The target was a GCN5-related N-acetyltransferase from Dethiosulfovibrio, or possibly one domain of it.

Target sequence: MFKNLKDVSEETRLKLLRWRNSPSVASKMLNSKEITLEEHLFWVRRVVQDVTKNILVAFYDDIPVGIISFRGIDIENQHAEWGFYIGEDKYRGRGLGSFMLREIIRIGFCEFKLRRLYTSVLSTNEKAIAMYVRYGFRIEGCWREHLFRDGKPVDIYWMGMLNTEKRADLS

Starting minibinder, 69 residues: MTEEERVYDRFFDRFMQELIDAYASGDRARIRRASRKFSEFDRILGGFDYFIVRDLPEAEELLRRARAI

Co-folded model of the target and the binder:
């Protein structure tokens, strides 16, 4: 079950900050800098007012477990960028990632009526790339050596999917 | 709230309201213009992660210009 960020408790909003700053989540972000409470509260205030963004908190058995994000929602061109993360290690490996990606695809194509969804992913995140390919996303570009992590350059892949390419079992 | 955040808020409030009003009008040309304005603002100053604003040279220059006015 998913709830909009504007409709979740303050406790849940603060939990998002702890997730975002955890090593397992932060290490997979384009910017891994620690986020302060002030920065987080500013971001929450603006993002819930932003009609081009949509942040959904995922609940499993009434427990918040992760988030889905849409940004750059463009109704005229019918596209959006998406992302998601599972908040804590103990929720991983239980089919939750597949569930969240299926919901992203359903929401983007069926609820928002978009024609195209896209995302970025670190080249080192092989599990995410493999999952995205399985769901119909294709690599459309590469920002070569865009990041430098652990003494090594890291590429960023950009992946996209059209509504006409979605799997029949995703609606 | 930091000076950068106050400048961000002024641009956000203006461009977001223009976009909301454009959607309410149903005028496609108005929506297109307001959407392009907000997308450019969001690319330069905003984003999903607030701290990205402070790492972009374009954002620093834009904020500097906004303070001068």
């Amino acid at each position: 079950m998913f709830k909009n960020l504007k409709d979740v408790s303050e406790e849940t909003r603060l939990k998002l900050l702890r997730w975002r700053n955890s090593p397992s989540v932060a290490s997979k972000m384009l910017n891994s800098k620690e986020i302060t409470l002030e920065e987080h509260l500013f971001w929450v205030r603006r993002v819930v007012q932003d009609v081009t963004k949509n942040i959904l908190v995922a609940f499993y058995d009434d427990i918040p477990v992760g988030i889905i994000s849409f940004r750059g929602i463009d109704i005229e061109n019918q596209h959006a960028e998406w992302g998601f993360y599972i908040g804590e290690d103990k929720y991983r490996g239980r089919g939750l990632g597949s569930f969240m990606l299926r919901e992203i695809i359903r929401i983007g194509f069926c609820e928002f009526k978009l024609r195209r969804l896209y995302t970025s992913v670190l080249s080192t995140n092989e599990k995410a790339i493999a999952m995205y390919v399985r769901y119909g996303f294709r690599i459309e570009g590469c920002w070569r050596e865009h990041l430098f992590r652990d003494g090594k350059p890291v590429d960023i892949y950009w992946m996209g999917m059209l509504n006409t390419e979605k799997r029949a079992d995703l609606s | 709230m930091t000076e950068e955040e106050r400048v961000y808020d002024r641009f956000f409030d203006r461009f977001m309201q223009e976009l909301i009003d454009a959607y309410a009008s149903g005028d496609r040309a108005r929506i297109r213009r307001a959407s392009r304005k907000f997308s450019e603002f969001d690319r330069i100053l905003g984003g999903f992660d607030y701290f990205i604003v402070r790492d972009l040279p374009e954002a620093e220059e834009l904020l500097r210009r906004a303070r001068a006015i």

The site ran along a target helix bearing Phe42, Trp43, Arg45 and Arg46, continued through the loop from Asp50 to Lys53, and took in neighbouring strand and loop residues. The binder met it with two helices and the loop following them. All structures and outcomes described here were computed, and none reflects a measured affinity. Each step applied several swaps to the running best, initially the starting design. Residues belong to the binder unless assigned to the target.

Step 1 combined Met1→His, at a terminus grazing target Phe42 and Arg45, with Tyr23→Glu, where the first helix rested on target Ile75. Binding was expected to be weaker than the starting design's, and the swaps were dropped. The variant could not be placed reliably. Exchanging a ring for a carboxylate beside a hydrophobic side chain may have been responsible.

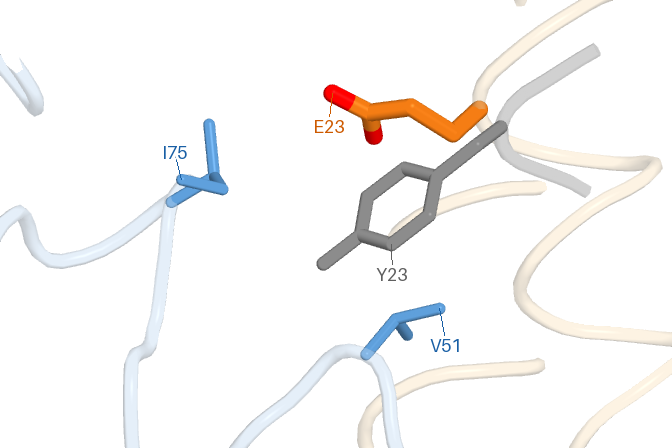
Tyr23→Glu on the earlier pose near target Val51 and Ile75, with the old side chain gray, the new one orange and target residues blue. Dashes in these pictures mark polar contacts in a single prediction; the discussion ignores those that don't recur across predictions.

Step 2 made Leu19→Asn and Ile20→Met in the first helix, where Leu19 brushed target Val51 and Thr52 and Ile20 lay against that valine. Predicted engagement fell sharply, and the pair was discarded. No dependable pose emerged. Target Val51 probably needs hydrophobic cover, which asparagine supplies poorly, though neither swap was tested alone.

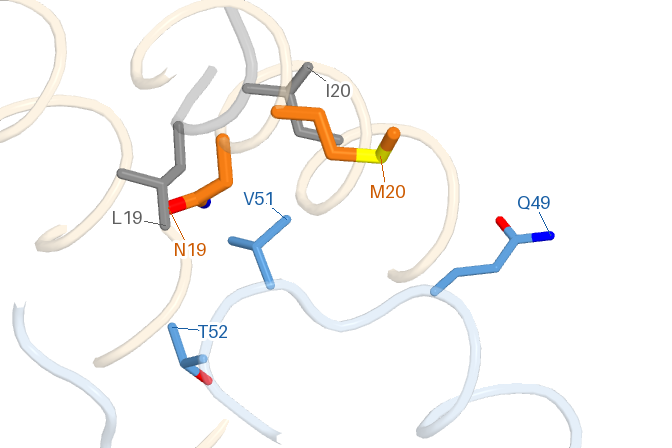
Leu19→Asn and Ile20→Met beside target Gln49, Val51 and Thr52.

In step 3 the binder was changed by Glu5→Met and Phe48→Tyr. Glu5, in the first helix, had touched target Phe42 close to the like charge of target Glu38, while loop residue Phe48 met target Ser69 and made a backbone hydrogen bond to target Trp43. A predicted enhancement followed, and both swaps were kept. Met5 lay across target Glu38, Glu39 and Phe42, Tyr48 met target Leu30 and Arg71, and Asp49 took over the backbone bond. Relief of charge repulsion plausibly helped, although the tyrosine may also have contributed.

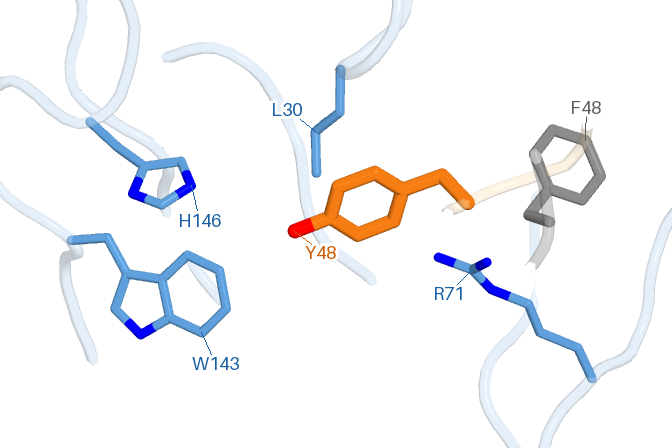
Phe48→Tyr on the new pose, with target Leu30, Arg71, Trp143 and His146.

Step 4 brought together Tyr23→Gln, Asp42→Lys and Tyr48→Phe. Tyr23 had touched target Ile75, Tyr48 had touched target Leu30 and Arg71, and Asp42, in the second helix, had formed a salt bridge with target Lys53. Expected binding was weaker than that of the running best, which stood. Gln23 left target Ile75 and Phe48 moved to target Phe42. Lys42 paired with target Asp50 but sat near target Lys53, apparently trading one repulsion for another.

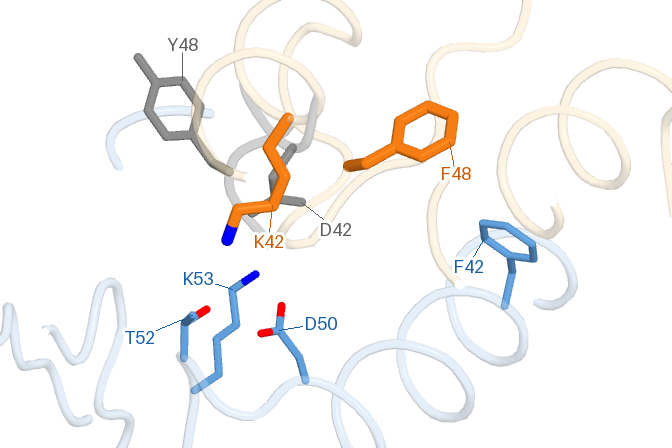
Tyr48→Phe and Asp42→Lys on the new pose, with target Phe42, Asp50 and Lys53.

Step 5 comprised Met5→Gln, Tyr23→Arg and Ile52→Gln. Met5 had covered target Glu38, Glu39 and Phe42, Tyr23 had met target Ile75, and loop residue Ile52 had skimmed target Lys33 and Glu39. Modelled engagement was comparable, so the running best was retained. Gln5 held only target Phe42 and Gln52 remained peripheral. Arg23 preserved the tyrosine's contact and hydrogen-bonded to the backbone of target Ile73, perhaps offsetting the lost packing.

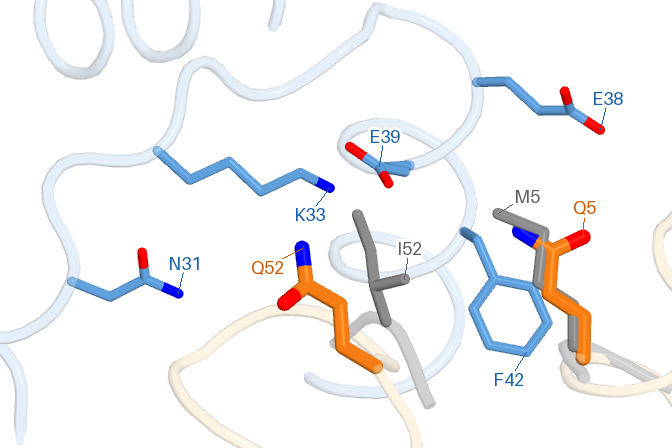
Met5→Gln and Ile52→Gln among target Asn31, Lys33, Glu38, Glu39 and Phe42.

Step 6 changed the binder by Asp9→Glu, Tyr50→Pro and Val53→Asn. Asp9, in the first helix, had touched target Phe42 and paired with target Arg45. In the loop, Tyr50 had lain among target Arg20, Ile35, His40 and Trp43, hydrogen-bonding to the histidine, whereas Val53 had no steady partner. Predicted binding was enhanced, and this became the running best.

Glu9 kept the aspartate's contacts, but the pose shifted. Pro50 packed against target Arg20 and Trp43 with a backbone hydrogen bond to the arginine, Asn53 made another to target Asn31, and Phe51 gained target Met29 and Ser69. A better-seated loop seems the likeliest explanation, possibly aided by proline's restricted backbone.

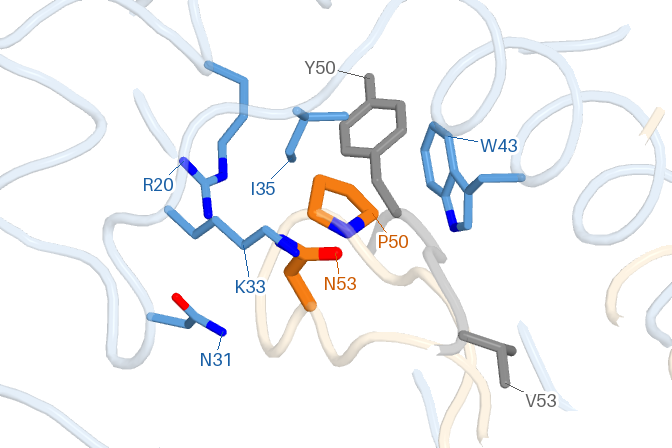
Tyr50→Pro and Val53→Asn on the new pose, with target Arg20, Asn31, Ile35 and Trp43.

Step 7 paired Met5→Phe, over target Glu38, Glu39 and Phe42, with Phe51→Met, whose original ring sat among target Met29, Ser69, Gly83, Phe84 and Tyr85. The variant was expected to bind more weakly and was set aside. Phe5 kept the same partners, but Met51 retained only target Tyr85, suggesting that a flexible chain filled this pocket less well than a flat ring.

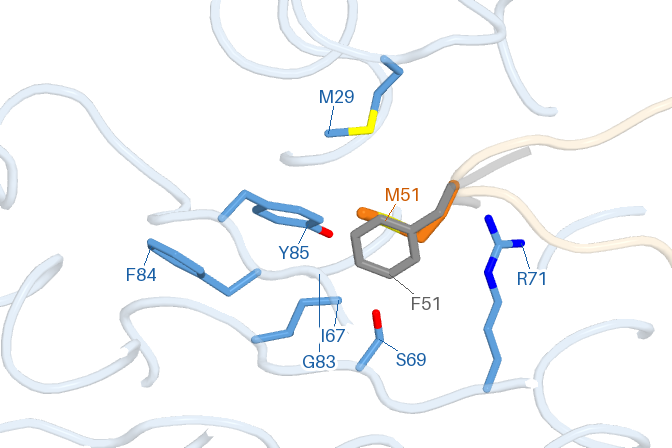
Phe51→Met among target Met29, Ser69, Gly83, Phe84 and Tyr85.

Step 8 introduced Ile20→Thr, Asp42→Glu and Asp49→Glu. Ile20 had covered target Val51, Asp42 had paired with target Lys53 and Arg71, and loop residue Asp49 had shared that arginine. Computed engagement was reduced, and nothing was carried forward. Thr20 scarcely reached the valine, both salt bridges to target Arg71 disappeared, and Glu42 lay near target Asp50. The longer acids probably kept the charge but misplaced it.

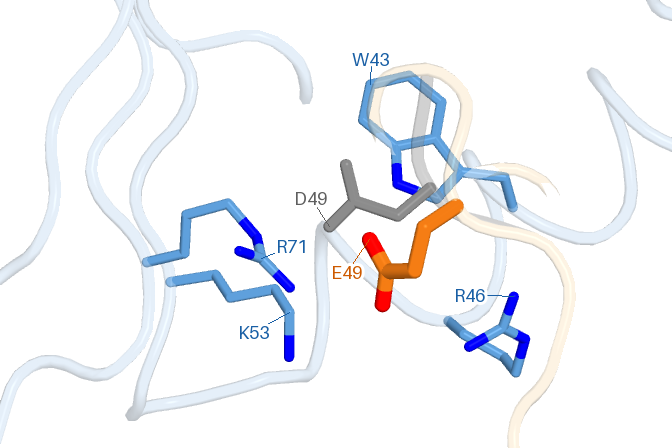
Asp49→Glu with target Trp43, Arg46, Lys53 and Arg71.

In step 9, Asp49→Glu accompanied Phe51→Trp, altering the salt bridge partner of target Arg71 and the ring in the pocket by target Tyr85. A large predicted impairment followed, and both were rejected. Glu49 lay against target Trp43 without its bridge, while Trp51 lost the pocket and only grazed the same residue. The indole may have been too bulky to enter.

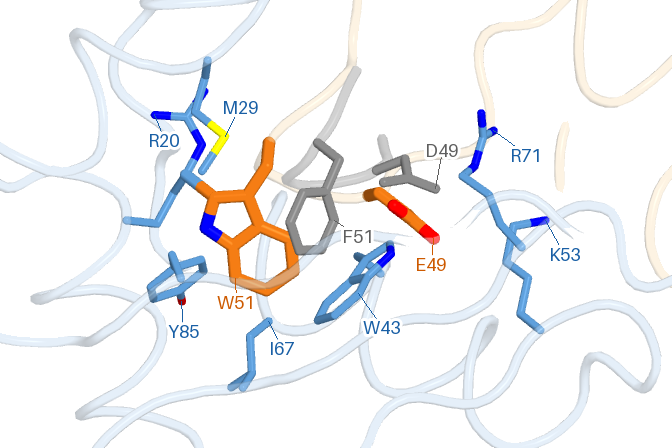
Phe51→Trp and Asp49→Glu with target Met29, Trp43, Arg71 and Tyr85.

Step 10 made Leu19→Phe and Arg32→Lys. Leu19 had rested on target Val51, and Arg32, in the second helix, had both packed and formed a salt bridge with target Glu76. Binding was expected to be weaker than the running best's, so neither was kept. Phe19 additionally reached target Thr52, while Lys32 kept the bridge without the packing. Losing arginine's broad guanidinium group may have mattered more than the added contact.

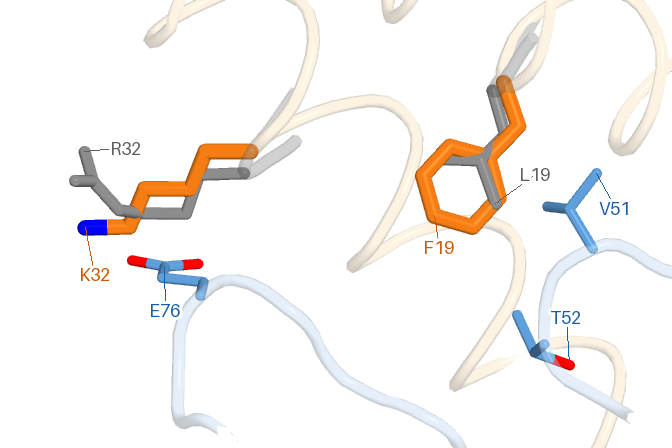
Leu19→Phe and Arg32→Lys with target Val51, Thr52 and Glu76.

Step 11 combined Met16→Phe, Arg32→Val and Tyr48→Val. Met16, in the first helix, had lain on target Asp50 and Val51, Arg32 on target Glu76, and Tyr48 by now on target Glu39. Predicted engagement was greatly reduced, and the variant was dropped. Without a trustworthy pose the cause remained open, although valine offers neither arginine's charge nor tyrosine's reach.

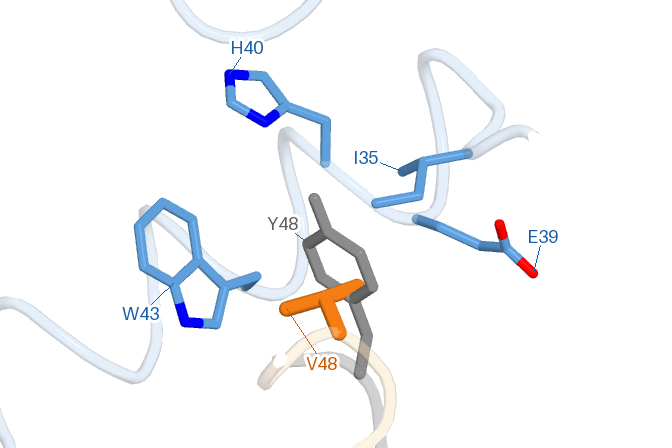
Tyr48→Val on the earlier pose, with target Ile35, Glu39, His40 and Trp43.

Step 12 altered the loop by Tyr48→Glu and Arg54→Lys, where the tyrosine touched target Glu39 and the arginine brushed target Asn31. Modelled binding was severely impaired, leaving the running best unchanged. In a shifted pose, Glu48 met target Arg71 and Trp43, Lys54 had no stable partner, and Asp49 switched its salt bridge to target Arg20, with which Pro50 lost contact. An acid near target Glu39 may have driven the rearrangement.

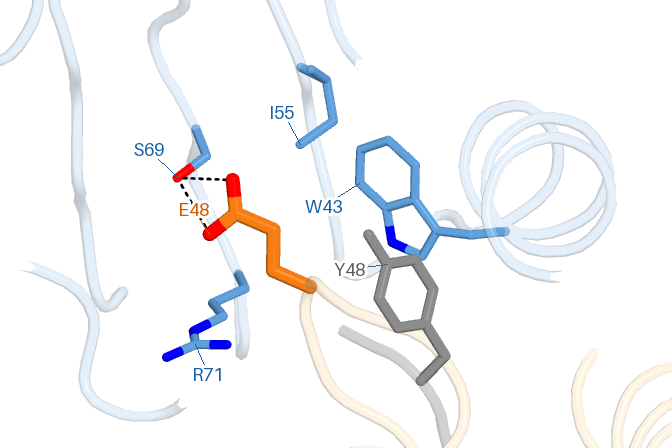
Tyr48→Glu on the new pose, with target Trp43, Ile55, Ser69 and Arg71.

Step 13 joined Asp13→Asn, in the first helix and marginally touching target Gln49, to Phe38→Tyr, in the second helix against target Asp50 and Thr52. Expected binding was on par with that of the running best, which stayed. Asn13 remained marginal, while Tyr38 kept the packing and added hydrogen bonds to target Asp50 and Lys53. These perhaps only repaid the cost of taking the hydroxyl out of water.

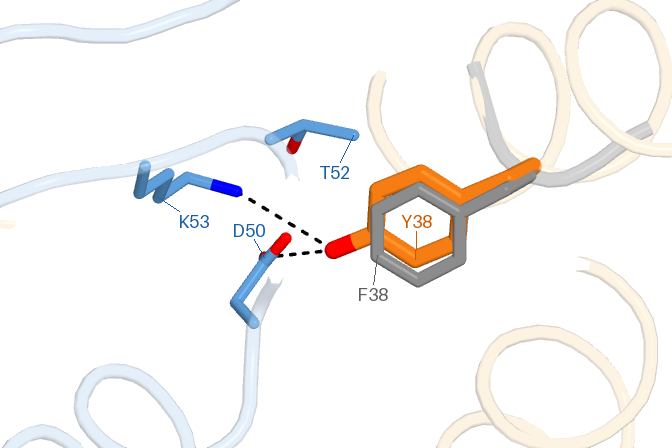
Phe38→Tyr beside target Asp50, Thr52 and Lys53.

Step 14 tried Thr2→Ile, at the fringe of target Glu38, with Arg32→Lys, opposite target Glu76. Computed engagement declined, and the pair was not adopted. Ile2 stayed peripheral, and Lys32 touched the glutamate without a salt bridge. Together with step 10, this suggested that lysine reproduces only part of arginine's interaction, although that swap was never made alone.

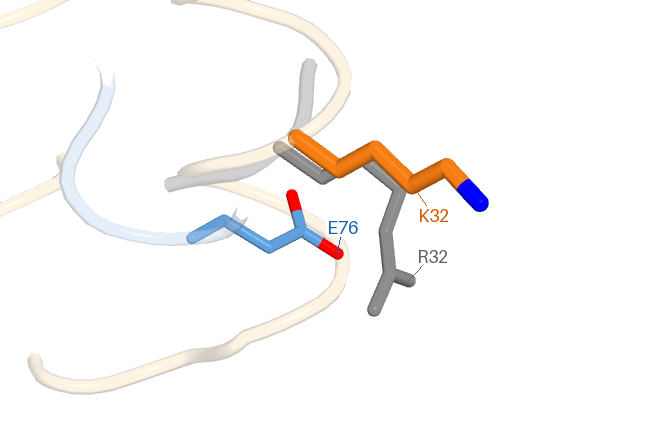
Arg32→Lys opposite target Glu76.

In step 15 the binder received Tyr8→His and Ile44→Asp. Tyr8, in the first helix, had leaned on target Phe42, and Ile44, in the second, had no consistent target contact. Predicted binding was enhanced, and both swaps entered the running best. His8 kept the same partner and Asp44 still had none, so local contacts did not explain the gain. Elsewhere, Asp13 formed a salt bridge with target Arg46 and Tyr23 regained target Ile75, possibly through a subtle adjustment of the helices.

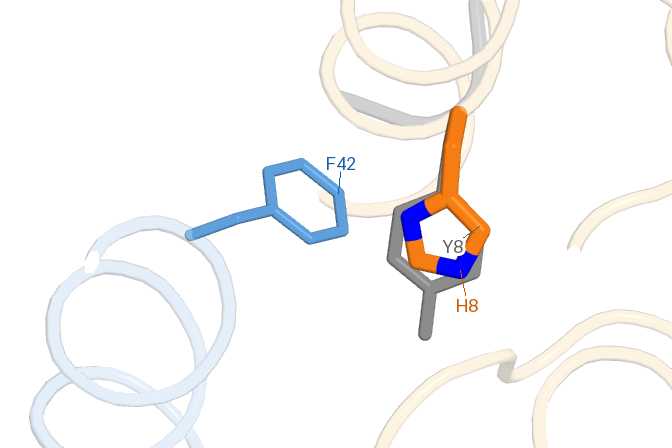
Tyr8→His beside target Phe42.

Step 16 made Met5→Gln and Phe12→Pro in the first helix. Met5 had covered target Glu38, Glu39 and Phe42, and Phe12 had covered target Arg46, Gln49 and Asp50. Binding was expected to be far weaker, and the variant was discarded. It had no reliable placement. Since Gln5 had been tolerated in step 5, suspicion fell on proline, which both removes the ring and interrupts helical hydrogen bonding.

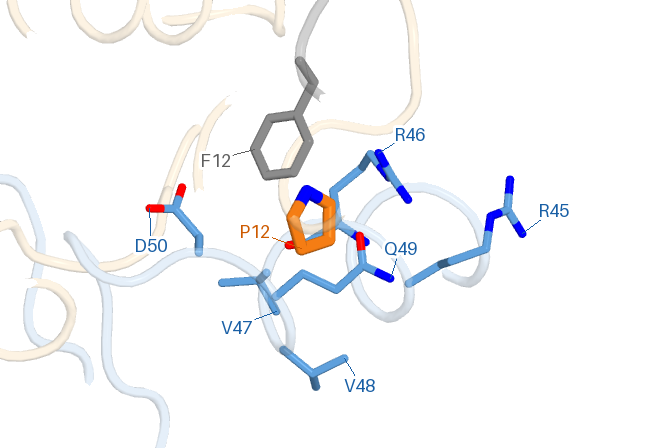
Phe12→Pro on the earlier pose, with target Arg45 through Asp50.

Step 17 comprised Glu9→Asp, Phe51→Pro and Leu56→Met. Glu9 had bridged target Arg45 and Arg46, Phe51 had filled the pocket by target Tyr85, and loop residue Leu56 had skimmed target Phe42. Predicted engagement dropped steeply, and none was retained. No convincing complex was obtained. Aspartate had served at position 9 earlier, making loss of the Phe51 ring the more plausible cause.

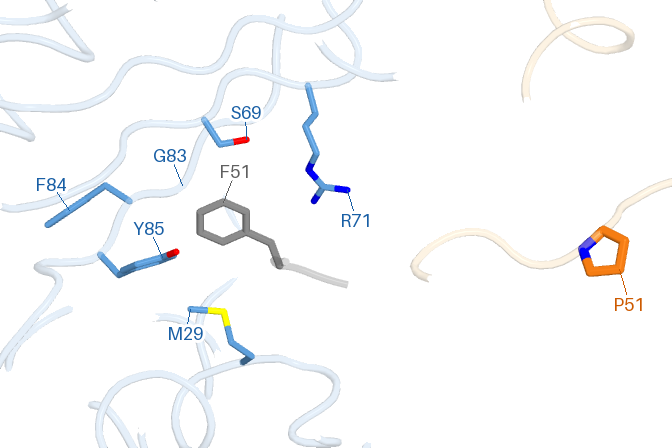
Phe51→Pro on the earlier pose, with target Met29, Ser69, Gly83, Phe84 and Tyr85.

Step 18 changed the binder by Phe38→Tyr, against target Asp50 and Thr52, and Pro50→Tyr, against target Arg20 and Trp43. A large predicted impairment followed, and the running best stood. Tyr38 repeated its hydrogen bonds from step 13, but the pose moved, Tyr50 hardly reached target Arg20, and Phe51 lost target Met29. Although the starting design had accommodated Tyr50, the reseated loop had probably come to depend on proline.

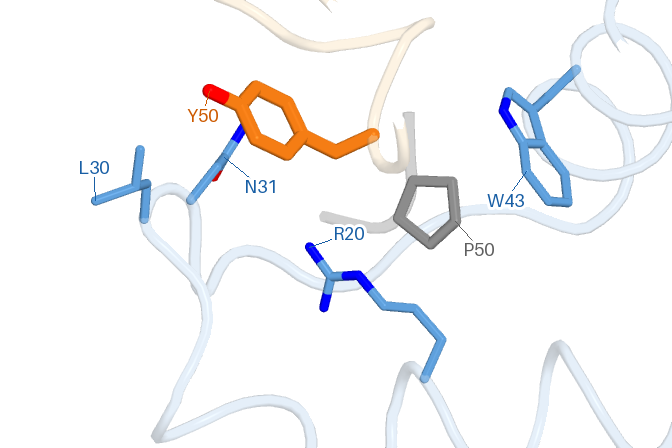
Pro50→Tyr with target Arg20, Leu30, Asn31 and Trp43.

The best design overall was that of step 15, carrying Glu5→Met, Tyr8→His, Asp9→Glu, Ile44→Asp, Phe48→Tyr, Tyr50→Pro and Val53→Asn. Its interface was modelled with confidence, and it was predicted to bind far better than the starting design.

Final sequence: MTEEMRVHERFFDRFMQELIDAYASGDRARIRRASRKFSEFDRDLGGYDPFINRDLPEAEELLRRARAI

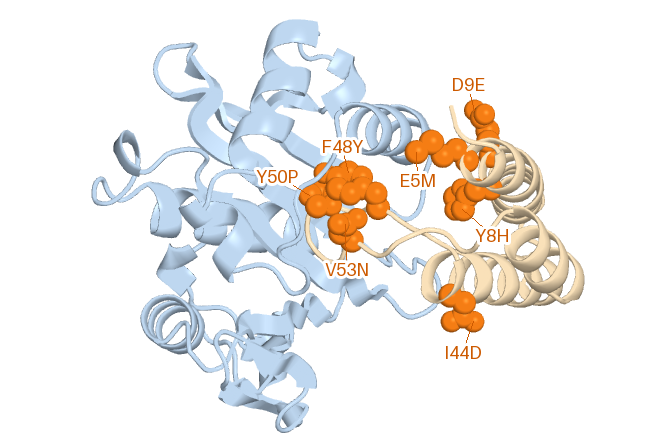
The final complex, with the target pale blue, the binder pale orange and side chains that differ from the start as orange spheres.

Against this target, the predictions favor a first helix that surrounds target Phe42 with uncharged side chains such as Met5 and His8, and offers the acids Glu9 and Asp13 to target Arg45 and Arg46. Its hydrophobic face continues through Phe12, Met16, Leu19, Ile20 and Tyr23, covering the region around target Val51 and reaching target Ile75. In the second helix, they favor arginine at 32 for target Glu76, phenylalanine or tyrosine at 38, and a short acid at 42 for target Lys53. The preferred loop has tyrosine at 48 against the target helix, proline at 50 and asparagine at 53 for backbone hydrogen bonds to target Arg20 and Asn31, and phenylalanine at 51 in the pocket by target Met29 and Tyr85.

Because swaps always came in groups, individual liabilities remain inferences. The predictions nevertheless disfavor proline within the first helix, small polar residues facing target Val51, acids at 5, 23 or 48, and replacement of Pro50 or Phe51. They also caution against seemingly conservative swaps at salt bridges, since variants with lysine at 32 or glutamate at 42 or 49 kept the charge but lost part of the modelled fit.